Q: The target is parvalbumin, with this sequence: MSLTSILSADAIDCALKDCQAPDSFSPKKFFQLCGMTKKSPQDVKNIFNILDNDASGFIEEDELKFFLQRFSGGARVLTDKETKAFLAAADDDSDGKIGAEEFQAMVLS

The starting antibody Fv is: VH: EVQLVQSGAEVKKPGASVKVSCKASGYFSLVLPIHWVRQAPGQGLEWIGGISANRGKTFYRRKFQGRVTMTADTSTSTVYMELSSLRSEDTAVYYCARKSIFVVGESYWGQGTLVTVSS VL: DVQVTQSPSSLSASVGDRVTITCRSSESLTDKSGFKWLSWYLHKPGKAPQLLIYEASTRASGVPDRFSGSGSGTDFTLTISSLQPEDFATYYCQQSKSLPRTFGQGTKVEIK

Co-folded model of the target and the binder:
């Protein structure tokens, strides 16, 4: 299953253009622009499962920096600052990873 | 938004235990850990520990290890902190707290529970 | 454990005064990505603590812009540019870089 089966390709392109510059990525704004905030909890879980490359149930910090590339292969790598901020947005127990429930909360809350 | 409502004040004798509840309401209310912080009279804030119901983990400050137990009931969205072998210096207001998504720091706080330990 | 120490322990000030509170950590709170694990809280008797500043300088939602934070590494500052009557409280810094999370001892701000 690809992300474009759930999200509009045009919305994805818009979201990627908005954060092209290093250190311009905001997870909340990206989720809104790509249309993820308007999806069902199950759709958001399906998106998480696509992003969870090794099916571990978590997106870890070393995977998270490639977040934008999962939406387009030519997209930039997140900066270390952006990656840490993204992780810190939901990871309160300092285990260095984001689970499906935290991801749903980030998108839908 | 998340709201945290704690159980009422307690008076205990030395050597007893107390169990304080913290009911979390709102969407995704237990997705992130609940932390416990206390303030004894005339003292500053002191972090006790926390519980992640979502991840099935507890983490306690070493000072409280062996005396504190934190549990969760996900069906009622309630976490509990039990402190045993109470001493007079455990007299304090106990708070539960949780961070907001996208904020690094506790935005949501319970109203506090006064626990008084006296003979 | 990471220790954080505030200065001063207390101060007296008048409405309109500029107030500065410092927090010093026993270890750097700035990680290698540049993230700063220092927060400031306001606490009044009978009320729950209120988050003012996180990541050293980011104001929490609803916090007036007279509150500002700065610093990096081991040295951090909370500034109230023009003290208001509702600002008389005890202020705490907190590090959250490592467990256990630790608070400073507090700075009590009193009206003259």
């Amino acid at each position: 299953m690809s992300l474009t089966s759930i999200l509009s390709a045009d919305a994805i392109d818009c979201a990627l253009k908005d954060c092209q510059a290093p250190d311009s990525f905001s997870p909340k704004k990206f989720f809104q622009l790509c249309g993820m905030t308007k999806k069902s909890p199950q759709d958001v879980k399906n998106i998480f499962n696509i992003l969870d490359n090794d099916a571990s149930g978590f997106i870890e910090e070393d995977e998270l920096k490639f977040f934008l590339q999962r939406f387009s292969g030519g997209a930039r790598v997140l900066t270390d600052k952006e990656t840490k901020a993204f992780l810190a947005a939901a990871d309160d127990d300092s285990d260095g990873k984001i689970g499906a429930e935290e991801f749903q909360a980030m998108v839908l809350s | 938004e998340v709201q945290l409502v704690q159980s009422g004040a307690e008076v205990k004798k030395p050597g007893a235990s107390v169990k304080v509840s913290c009911k979390a309401s709102g969407y995704f209310s237990l997705v992130l850990p609940i932390h416990w912080v206390r303030q004894a009279p005339g003292q500053g804030l002191e972090w006790i520990g926390g519980i992640s119901a979502n991840r099935g983990k507890t983490f306690y400050r070493r000072k409280f290890q062996g005396r504190v137990t934190m549990t969760a009931d996900t069906s009622t969205s309630t976490v509990y902190m039990e402190l045993s072998s109470l001493r007079s210096e455990d007299t304090a207001v106990y708070y539960c707290a949780r961070k907001s998504i996208f904020v690094v720091g506790e935005s949501y706080w319970g109203q506090g529970t006064l626990v008084t330990v006296s003979s | 454990d990471v220790q954080v120490t505030q200065s001063p322990s207390s101060l007296s000030a008048s409405v309109g005064d500029r107030v500065t509170i410092t927090c010093r950590s026993s270890e750097s709170l700035t990680d290698k990505s540049g993230f700063k694990w220092l927060s400031w809280y306001l606490h009044k008797p009978g009320k729950a603590p209120q988050l003012l500043i996180y990541e050293a300088s980011t104001r929490a939602s609803g916090v007036p812009d007279r509150f500002s934070g700065s610093g990096s590494g081991t040295d951090f500052t909370l500034t109230i540019s023009s003290l208001q009557p509702e600002d008389f409280a005890t202020y705490y810094c907190q590090q959250s870089k490592s467990l256990p999370r630790t608070f400073g001892q507090g700075t009590k701000v009193e009206i003259k």

A: Every structure and effect here is predicted, and none is measured.

Q: With each chain numbered sequentially, H: and L: marking the heavy and light chains, and target residues unprefixed, the first trial combines H:p.Phe28Met, H:p.Phe102Val and L:p.Phe35Gly. What happens?

A: Predicted affinity falls sharply. In the starting baseline, H:Phe28 in CDR-H1 lies against Gln104, Ala105 and Leu108. H:Phe102 in CDR-H3 nestles among Pro27, Lys28, Ala89 and Met106, and L:Phe35 in CDR-L1 covers Lys84, Ala85 and Ala88. The variant cannot be placed reliably, but losing three rings probably strips nonpolar packing from these helices.

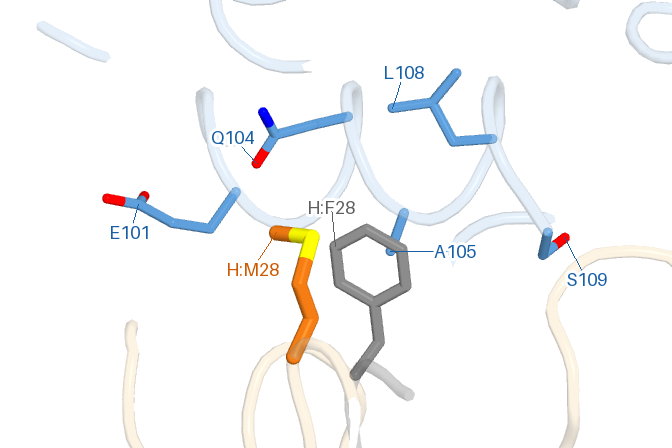
H:p.Phe28Met near Gln104, Ala105 and Leu108, with the old side chain gray, the new one orange and target residues blue. Here and below, any dashes link polar atoms that lie close in one sampled model; a bond that most other predictions lack is treated as absent in the text.

Q: What about H:p.Lys99Gly, L:p.Phe35Tyr and L:p.Ala60Leu?

A: The set is computed to be unfavorable. H:Lys99 in CDR-H3 normally hydrogen-bonds to the Ala89 backbone and touches Asp92, while L:Ala60 in CDR-L2 has no steady contact. Losing the lysine may matter, although the new binding geometry is uncertain.

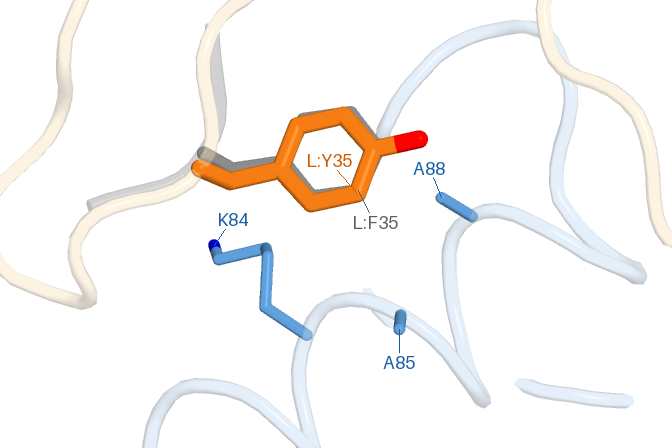
L:p.Phe35Tyr beside Lys84, Ala85 and Ala88.

Q: And H:p.Leu32Tyr, H:p.Arg55Leu and H:p.Phe102Pro?

A: They are predicted to destabilize the complex greatly. In the baseline, H:Leu32 in CDR-H1 touches Ala90, and H:Arg55 in CDR-H2 forms salt bridges with Asp93, Asp95 and Glu102. No dependable pose emerges, but leucine cannot pair with acids, and proline lacks the amide hydrogen that H:Phe102 may use in its backbone bond with Ala89.

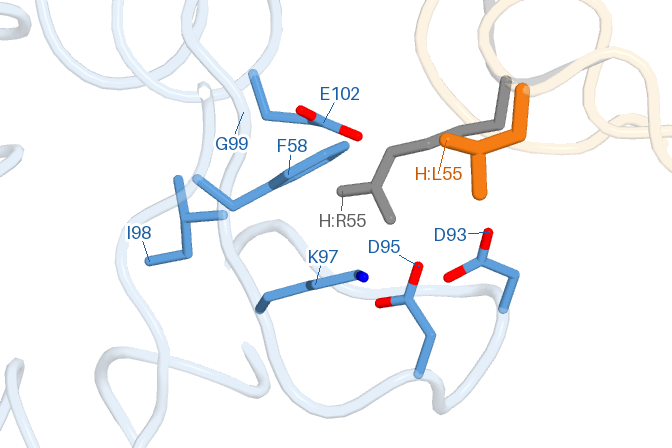
H:p.Arg55Leu laid onto the baseline pose, near Phe58, Asp93, Asp95 and Glu102.

Q: How do H:p.Pro33Tyr, H:p.Phe102Trp and L:p.Ser33Gln fare?

A: Predicted affinity is about unchanged, so the baseline stays. H:Tyr33 in CDR-H1 adds hydrogen bonds to Asp92 and Asp93, and L:Gln33 in CDR-L1 reaches Lys84 as well as Asp80. H:Trp102 gains Phe31 but loses the backbone bond with Ala89, so gains and losses may cancel.

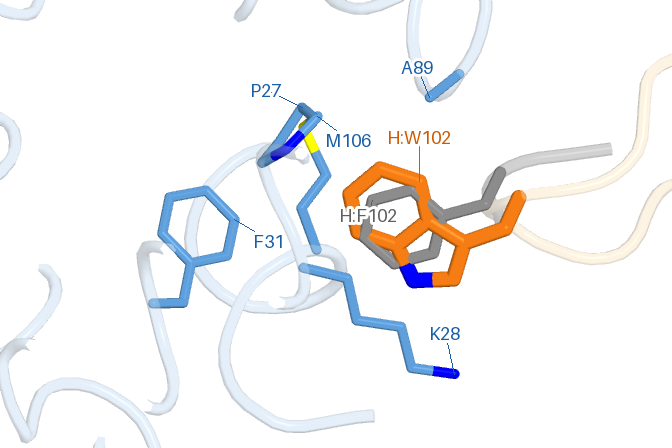
H:p.Phe102Trp among Pro27, Lys28, Phe31, Ala89 and Met106.

Q: What comes of H:p.Ser100Ala with L:p.Ala60Leu?

A: Predicted affinity rises, and both substitutions enter the baseline. In CDR-H3, H:Ala100 just grazes Ala89, where serine had no steady contact, and L:Leu60 stays off the target. The contacts do not explain the gain.

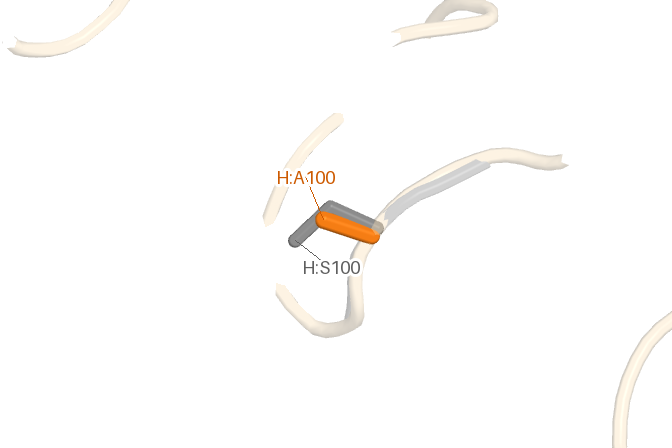
H:p.Ser100Ala, with no target residue close enough to draw.

Q: What about H:p.Ser29Ala, H:p.Lys57Arg and H:p.Glu106Phe?

A: This trial is predicted to stabilize the complex and becomes the baseline. H:Arg57 in CDR-H2 keeps lysine's salt bridges to Asp93 and Asp95, adding packing and a hydrogen bond to the Asp93 backbone. Replacing H:Glu106 in CDR-H3 removes a negative charge near Asp92, plausibly easing repulsion. Neither H:Phe106 nor H:Ala29 contacts the target steadily, and no substitution can be credited alone.

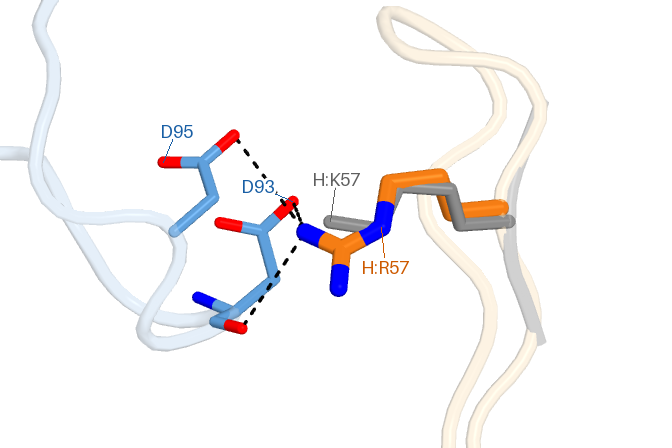
H:p.Lys57Arg beside Asp93 and Asp95.

Q: And H:p.Asn54His, L:p.Ser33Tyr and L:p.Trp37Tyr?

A: Predicted affinity falls. In CDR-H2, H:His54 trades asparagine's hydrogen bond to Glu102 for contact with Glu101. In CDR-L1, L:Tyr37 loses tryptophan's packing against Lys84 and Ala88, and other contacts with Ala85 and Ala88 disappear. L:Tyr33 adds Lys81, apparently too little to compensate.

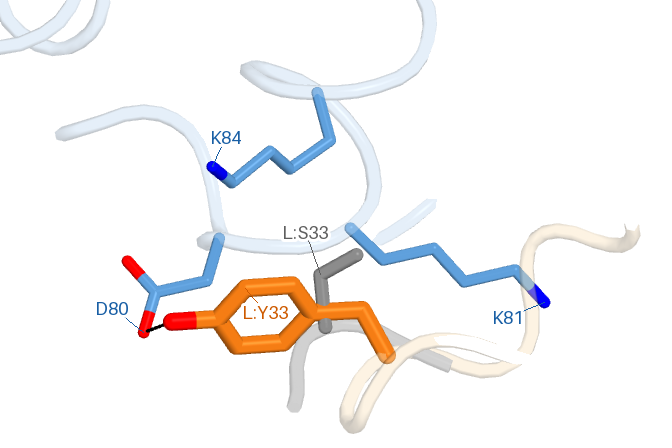
L:p.Ser33Tyr near Asp80, Lys81 and Lys84.

Q: What follows from H:p.Arg57Lys, L:p.Leu29Val and L:p.Pro100Thr?

A: The combination is computed to be favorable and is carried forward. The restored H:Lys57 keeps both salt bridges without the backbone bond. Neither light-chain position contacts the target steadily, before or after. Asp93 regains a salt bridge with H:Arg55 and meets L:Leu99 instead of H:Phe59, so a subtle loop adjustment may be responsible.

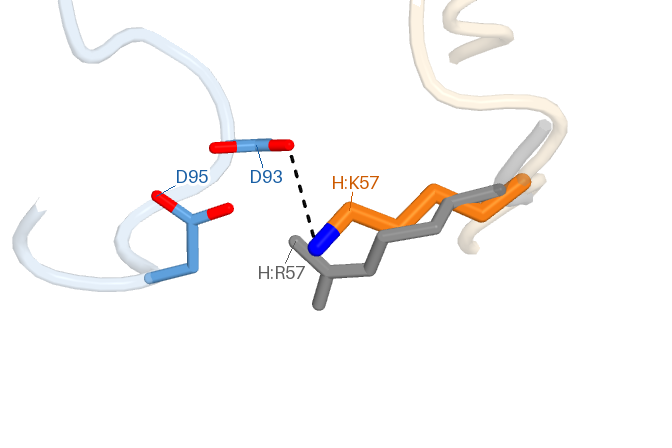
H:p.Arg57Lys beside Asp93 and Asp95.

Q: How about H:p.Asn54Asp, L:p.Trp37Phe and L:p.Glu55Asp?

A: They are predicted to destabilize the complex. H:Asp54 puts a probably repulsive charge beside Glu101 and Glu102, which asparagine only brushed. L:Phe37 keeps Lys84 but loses Ala88, and L:Asp55 in CDR-L2 gives up a faint contact with Lys81.

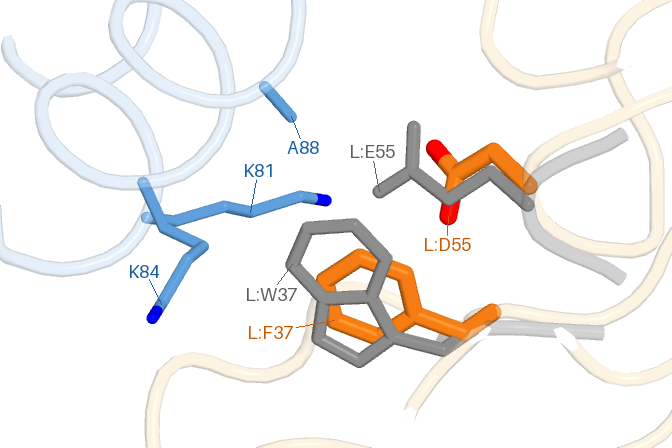
L:p.Trp37Phe and L:p.Glu55Asp near Lys81, Lys84 and Ala88.

Q: And H:p.Asn54Arg, L:p.Trp37Asp and L:p.Arg101Asn?

A: Predicted affinity falls steeply. H:Arg54 gains a salt bridge to Glu102, but L:Asp37 loses the helix packing. In CDR-L3, L:Asn101 loses arginine's salt bridge and backbone hydrogen bond to Asp92. These losses seem to outweigh the gain.

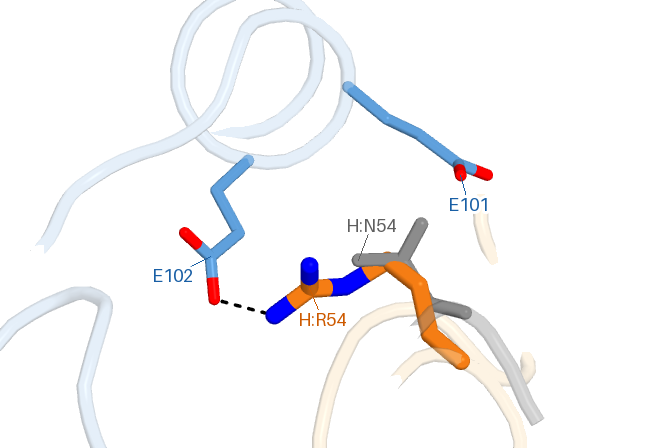
H:p.Asn54Arg beside Glu101 and Glu102.

Q: What do H:p.Leu32Ala and L:p.Ser33Ala do?

A: The pair is computed to be unfavorable. L:Ala33 still touches Asp80, but H:Ala32 no longer reaches Ala90, and H:Lys57 loses its bridge to Asp93. Shortening the leucine may leave a gap.

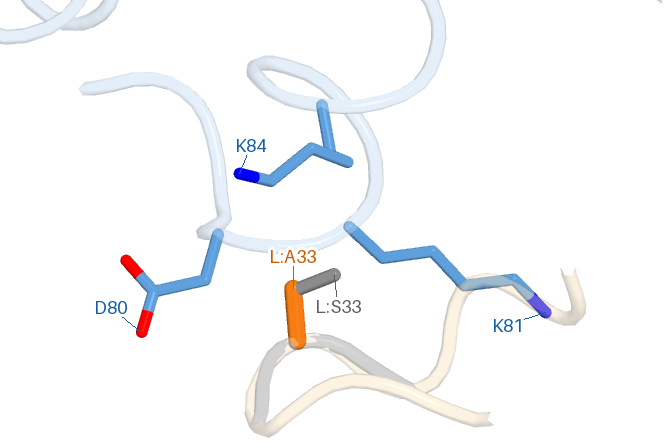
L:p.Ser33Ala near Asp80, Lys81 and Lys84.

Q: What about H:p.Phe102Ala, L:p.Ser33Arg and L:p.Trp37Ser?

A: A large fall in predicted affinity follows. The new contacts cannot be assigned with confidence, but alanine and serine probably cannot fill the space those rings occupied against Met106 and Ala88, respectively.

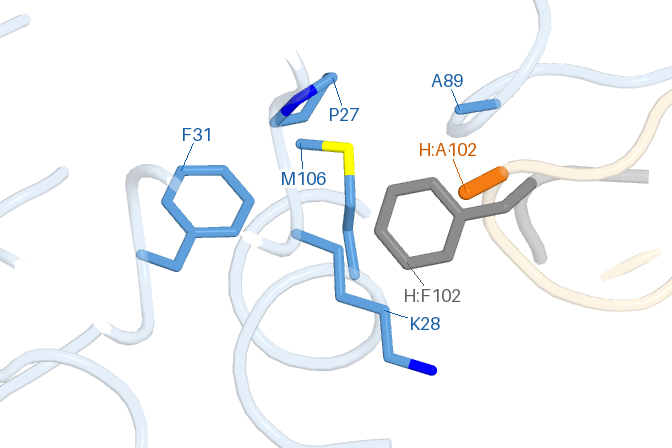
H:p.Phe102Ala among Pro27, Lys28, Ala89 and Met106.

Q: And H:p.Phe28Asn, H:p.Phe102Leu and L:p.Trp37Lys?

A: These are computed to be strongly unfavorable. Three aromatic side chains disappear from the target's helices, and L:Lys37 might repel Lys84, though without a trustworthy pose this is only inference.

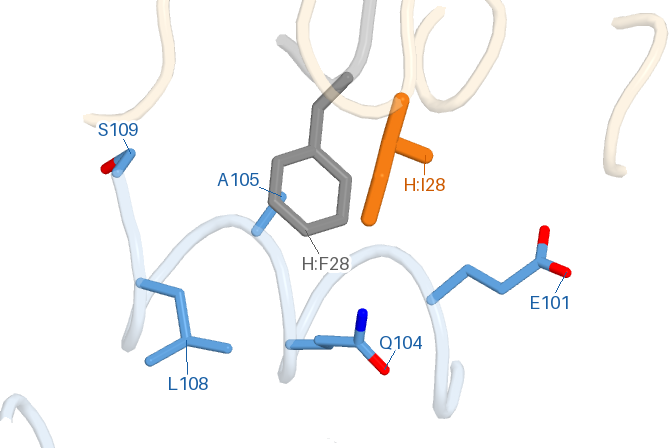
H:p.Phe28Ile near Gln104, Ala105, Leu108 and Ser109.

Q: One trial comes before that set, on the same baseline: H:p.Phe28Ile with L:p.Ser33Tyr. How does it fare?

A: Predicted affinity falls markedly. H:Phe28 spans Gln104, Ala105, Leu108 and Ser109, whereas isoleucine retains only Gln104. H:Val104 also loses Ala88. L:Tyr33 adds Lys84 and H:Tyr27 gains a hydrogen bond to Gln104, apparently without making up for the ring. Like the H:Leu102 set that follows it, this suggests that a branched aliphatic side chain is a poor stand-in for phenylalanine.

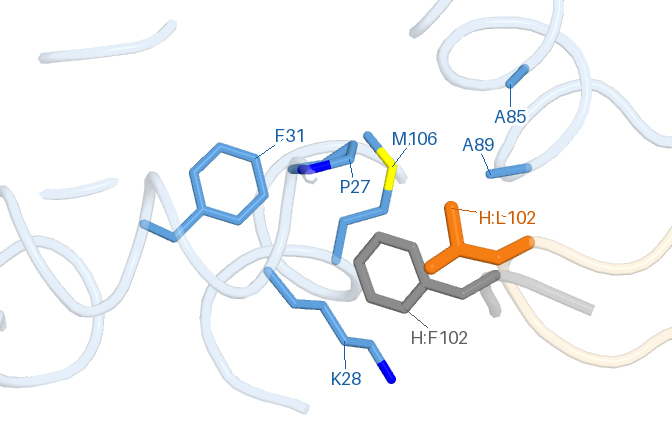
H:p.Phe102Leu among Pro27, Lys28, Ala89 and Met106.

Q: What happens with H:p.Leu32Ala, L:p.Ser33Gln and L:p.Arg101Lys?

A: They are predicted to destabilize the complex severely. The H:Leu32 contact with Ala90 is lost again, while L:Gln33 adds Lys84. L:Lys101 keeps the hydrogen bond to the Asp92 backbone but not the salt bridge, suggesting that arginine's shape matters as well as its charge.

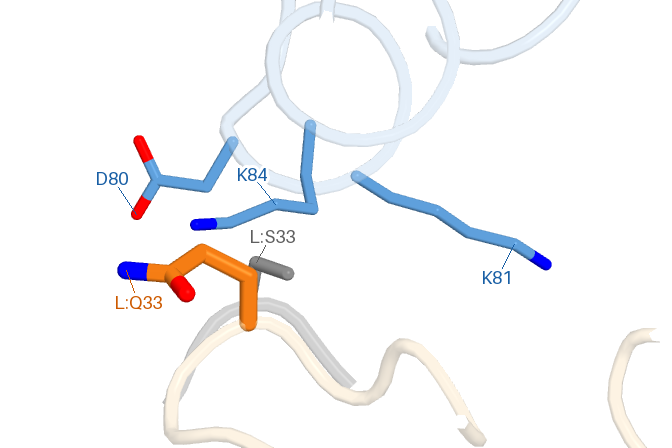
L:p.Ser33Gln near Asp80, Lys81 and Lys84.

Q: How about H:p.His35Asn with L:p.Trp37Lys?

A: Predicted affinity falls a long way. H:His35 in CDR-H1 hydrogen-bonds to Asp92, which asparagine scarcely reaches. L:Lys37 loses Lys84 and only skims Ala88, so both the acidic loop and the helix appear less firmly held.

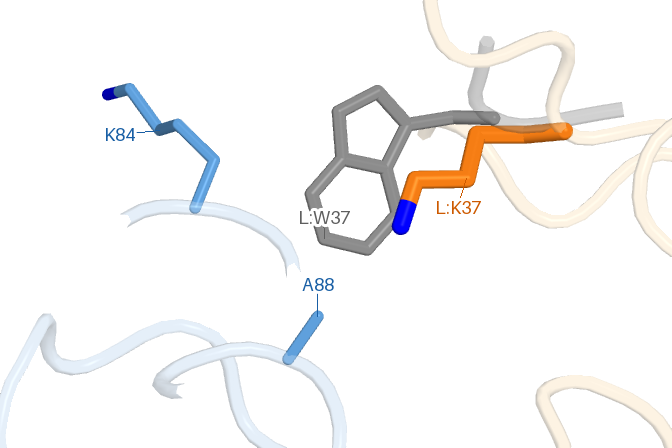
L:p.Trp37Lys beside Lys84 and Ala88.

Q: And L:p.Asp31Tyr, L:p.Leu99Ser and L:p.Arg101Asn?

A: The trial is computed to be highly unfavorable. L:Tyr31 in CDR-L1 and L:Ser99 in CDR-L3 retain contact with Lys84 and Asp93, respectively. L:Asn101 again lets go of Asp92, a likely contributor, while H:Lys99 loses its bond to Ala89 and L:Trp37 loses Lys84.

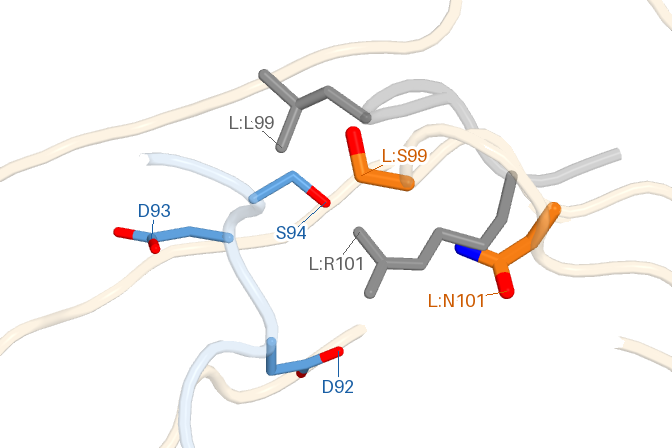
L:p.Leu99Ser and L:p.Arg101Asn near Asp92, Asp93 and Ser94.

Q: What about H:p.Ala100Asn with L:p.Val29Leu?

A: Predicted affinity falls sharply. H:Asn100 grazes Ala89 as alanine did, and L:Leu29, like valine, has no steady contact. The contacts leave this result unexplained.

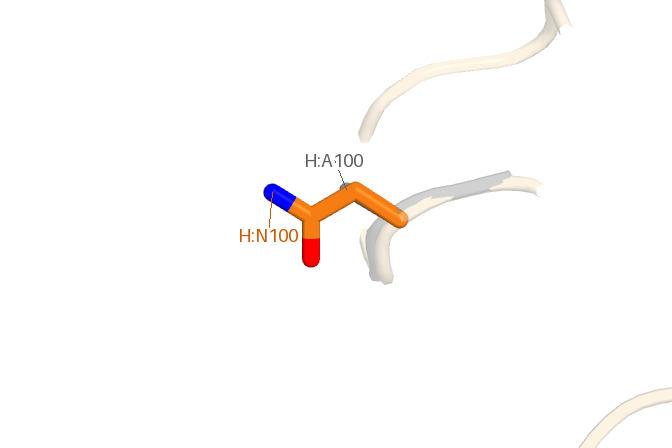
H:p.Ala100Asn, with no target residue close enough to draw.

Q: Which design is best overall?

A: The baseline from the eighth trial, whose predicted affinity is far above that of the start. It carries H:p.Ser29Ala, H:p.Ser100Ala, H:p.Glu106Phe, L:p.Leu29Val, L:p.Ala60Leu and L:p.Pro100Thr, and its interface is modelled with confidence.

Its sequence is: VH: EVQLVQSGAEVKKPGASVKVSCKASGYFALVLPIHWVRQAPGQGLEWIGGISANRGKTFYRRKFQGRVTMTADTSTSTVYMELSSLRSEDTAVYYCARKAIFVVGFSYWGQGTLVTVSS VL: DVQVTQSPSSLSASVGDRVTITCRSSESVTDKSGFKWLSWYLHKPGKAPQLLIYEASTRLSGVPDRFSGSGSGTDFTLTISSLQPEDFATYYCQQSKSLTRTFGQGTKVEIK

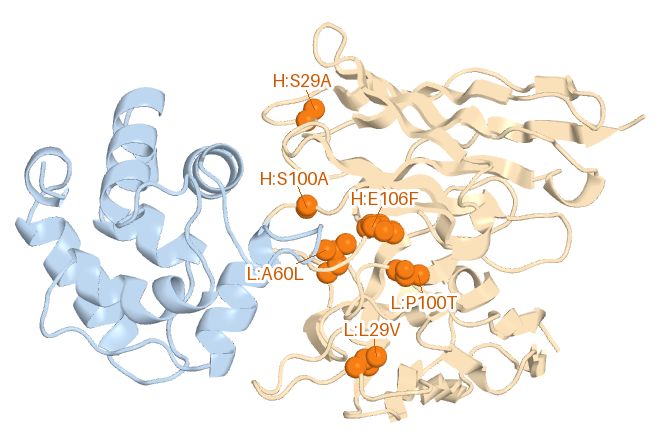
The whole final complex, with the target pale blue, the binder pale orange and side chains that differ from the start as orange spheres.

Q: What does this target want from a binder?

A: Because the substitutions come in groups, each preference is an inference. Against the helices, the predictions favor broad aromatic rings at H:Phe28, H:Phe102, L:Phe35 and L:Trp37, with H:Leu32 reaching Ala90. Around the acidic loop of Asp92, Asp93 and Asp95, they favor positive charges and hydrogen-bond donors: H:Arg55, H:Lys57, H:Lys99, H:His35 and L:Arg101. A small side chain appears to suit the site of H:Ala100.

They disfavor shrinking the rings, replacing L:Arg101 even with lysine, and placing acidic side chains at H:54 or H:106, where the target's own acids lie close.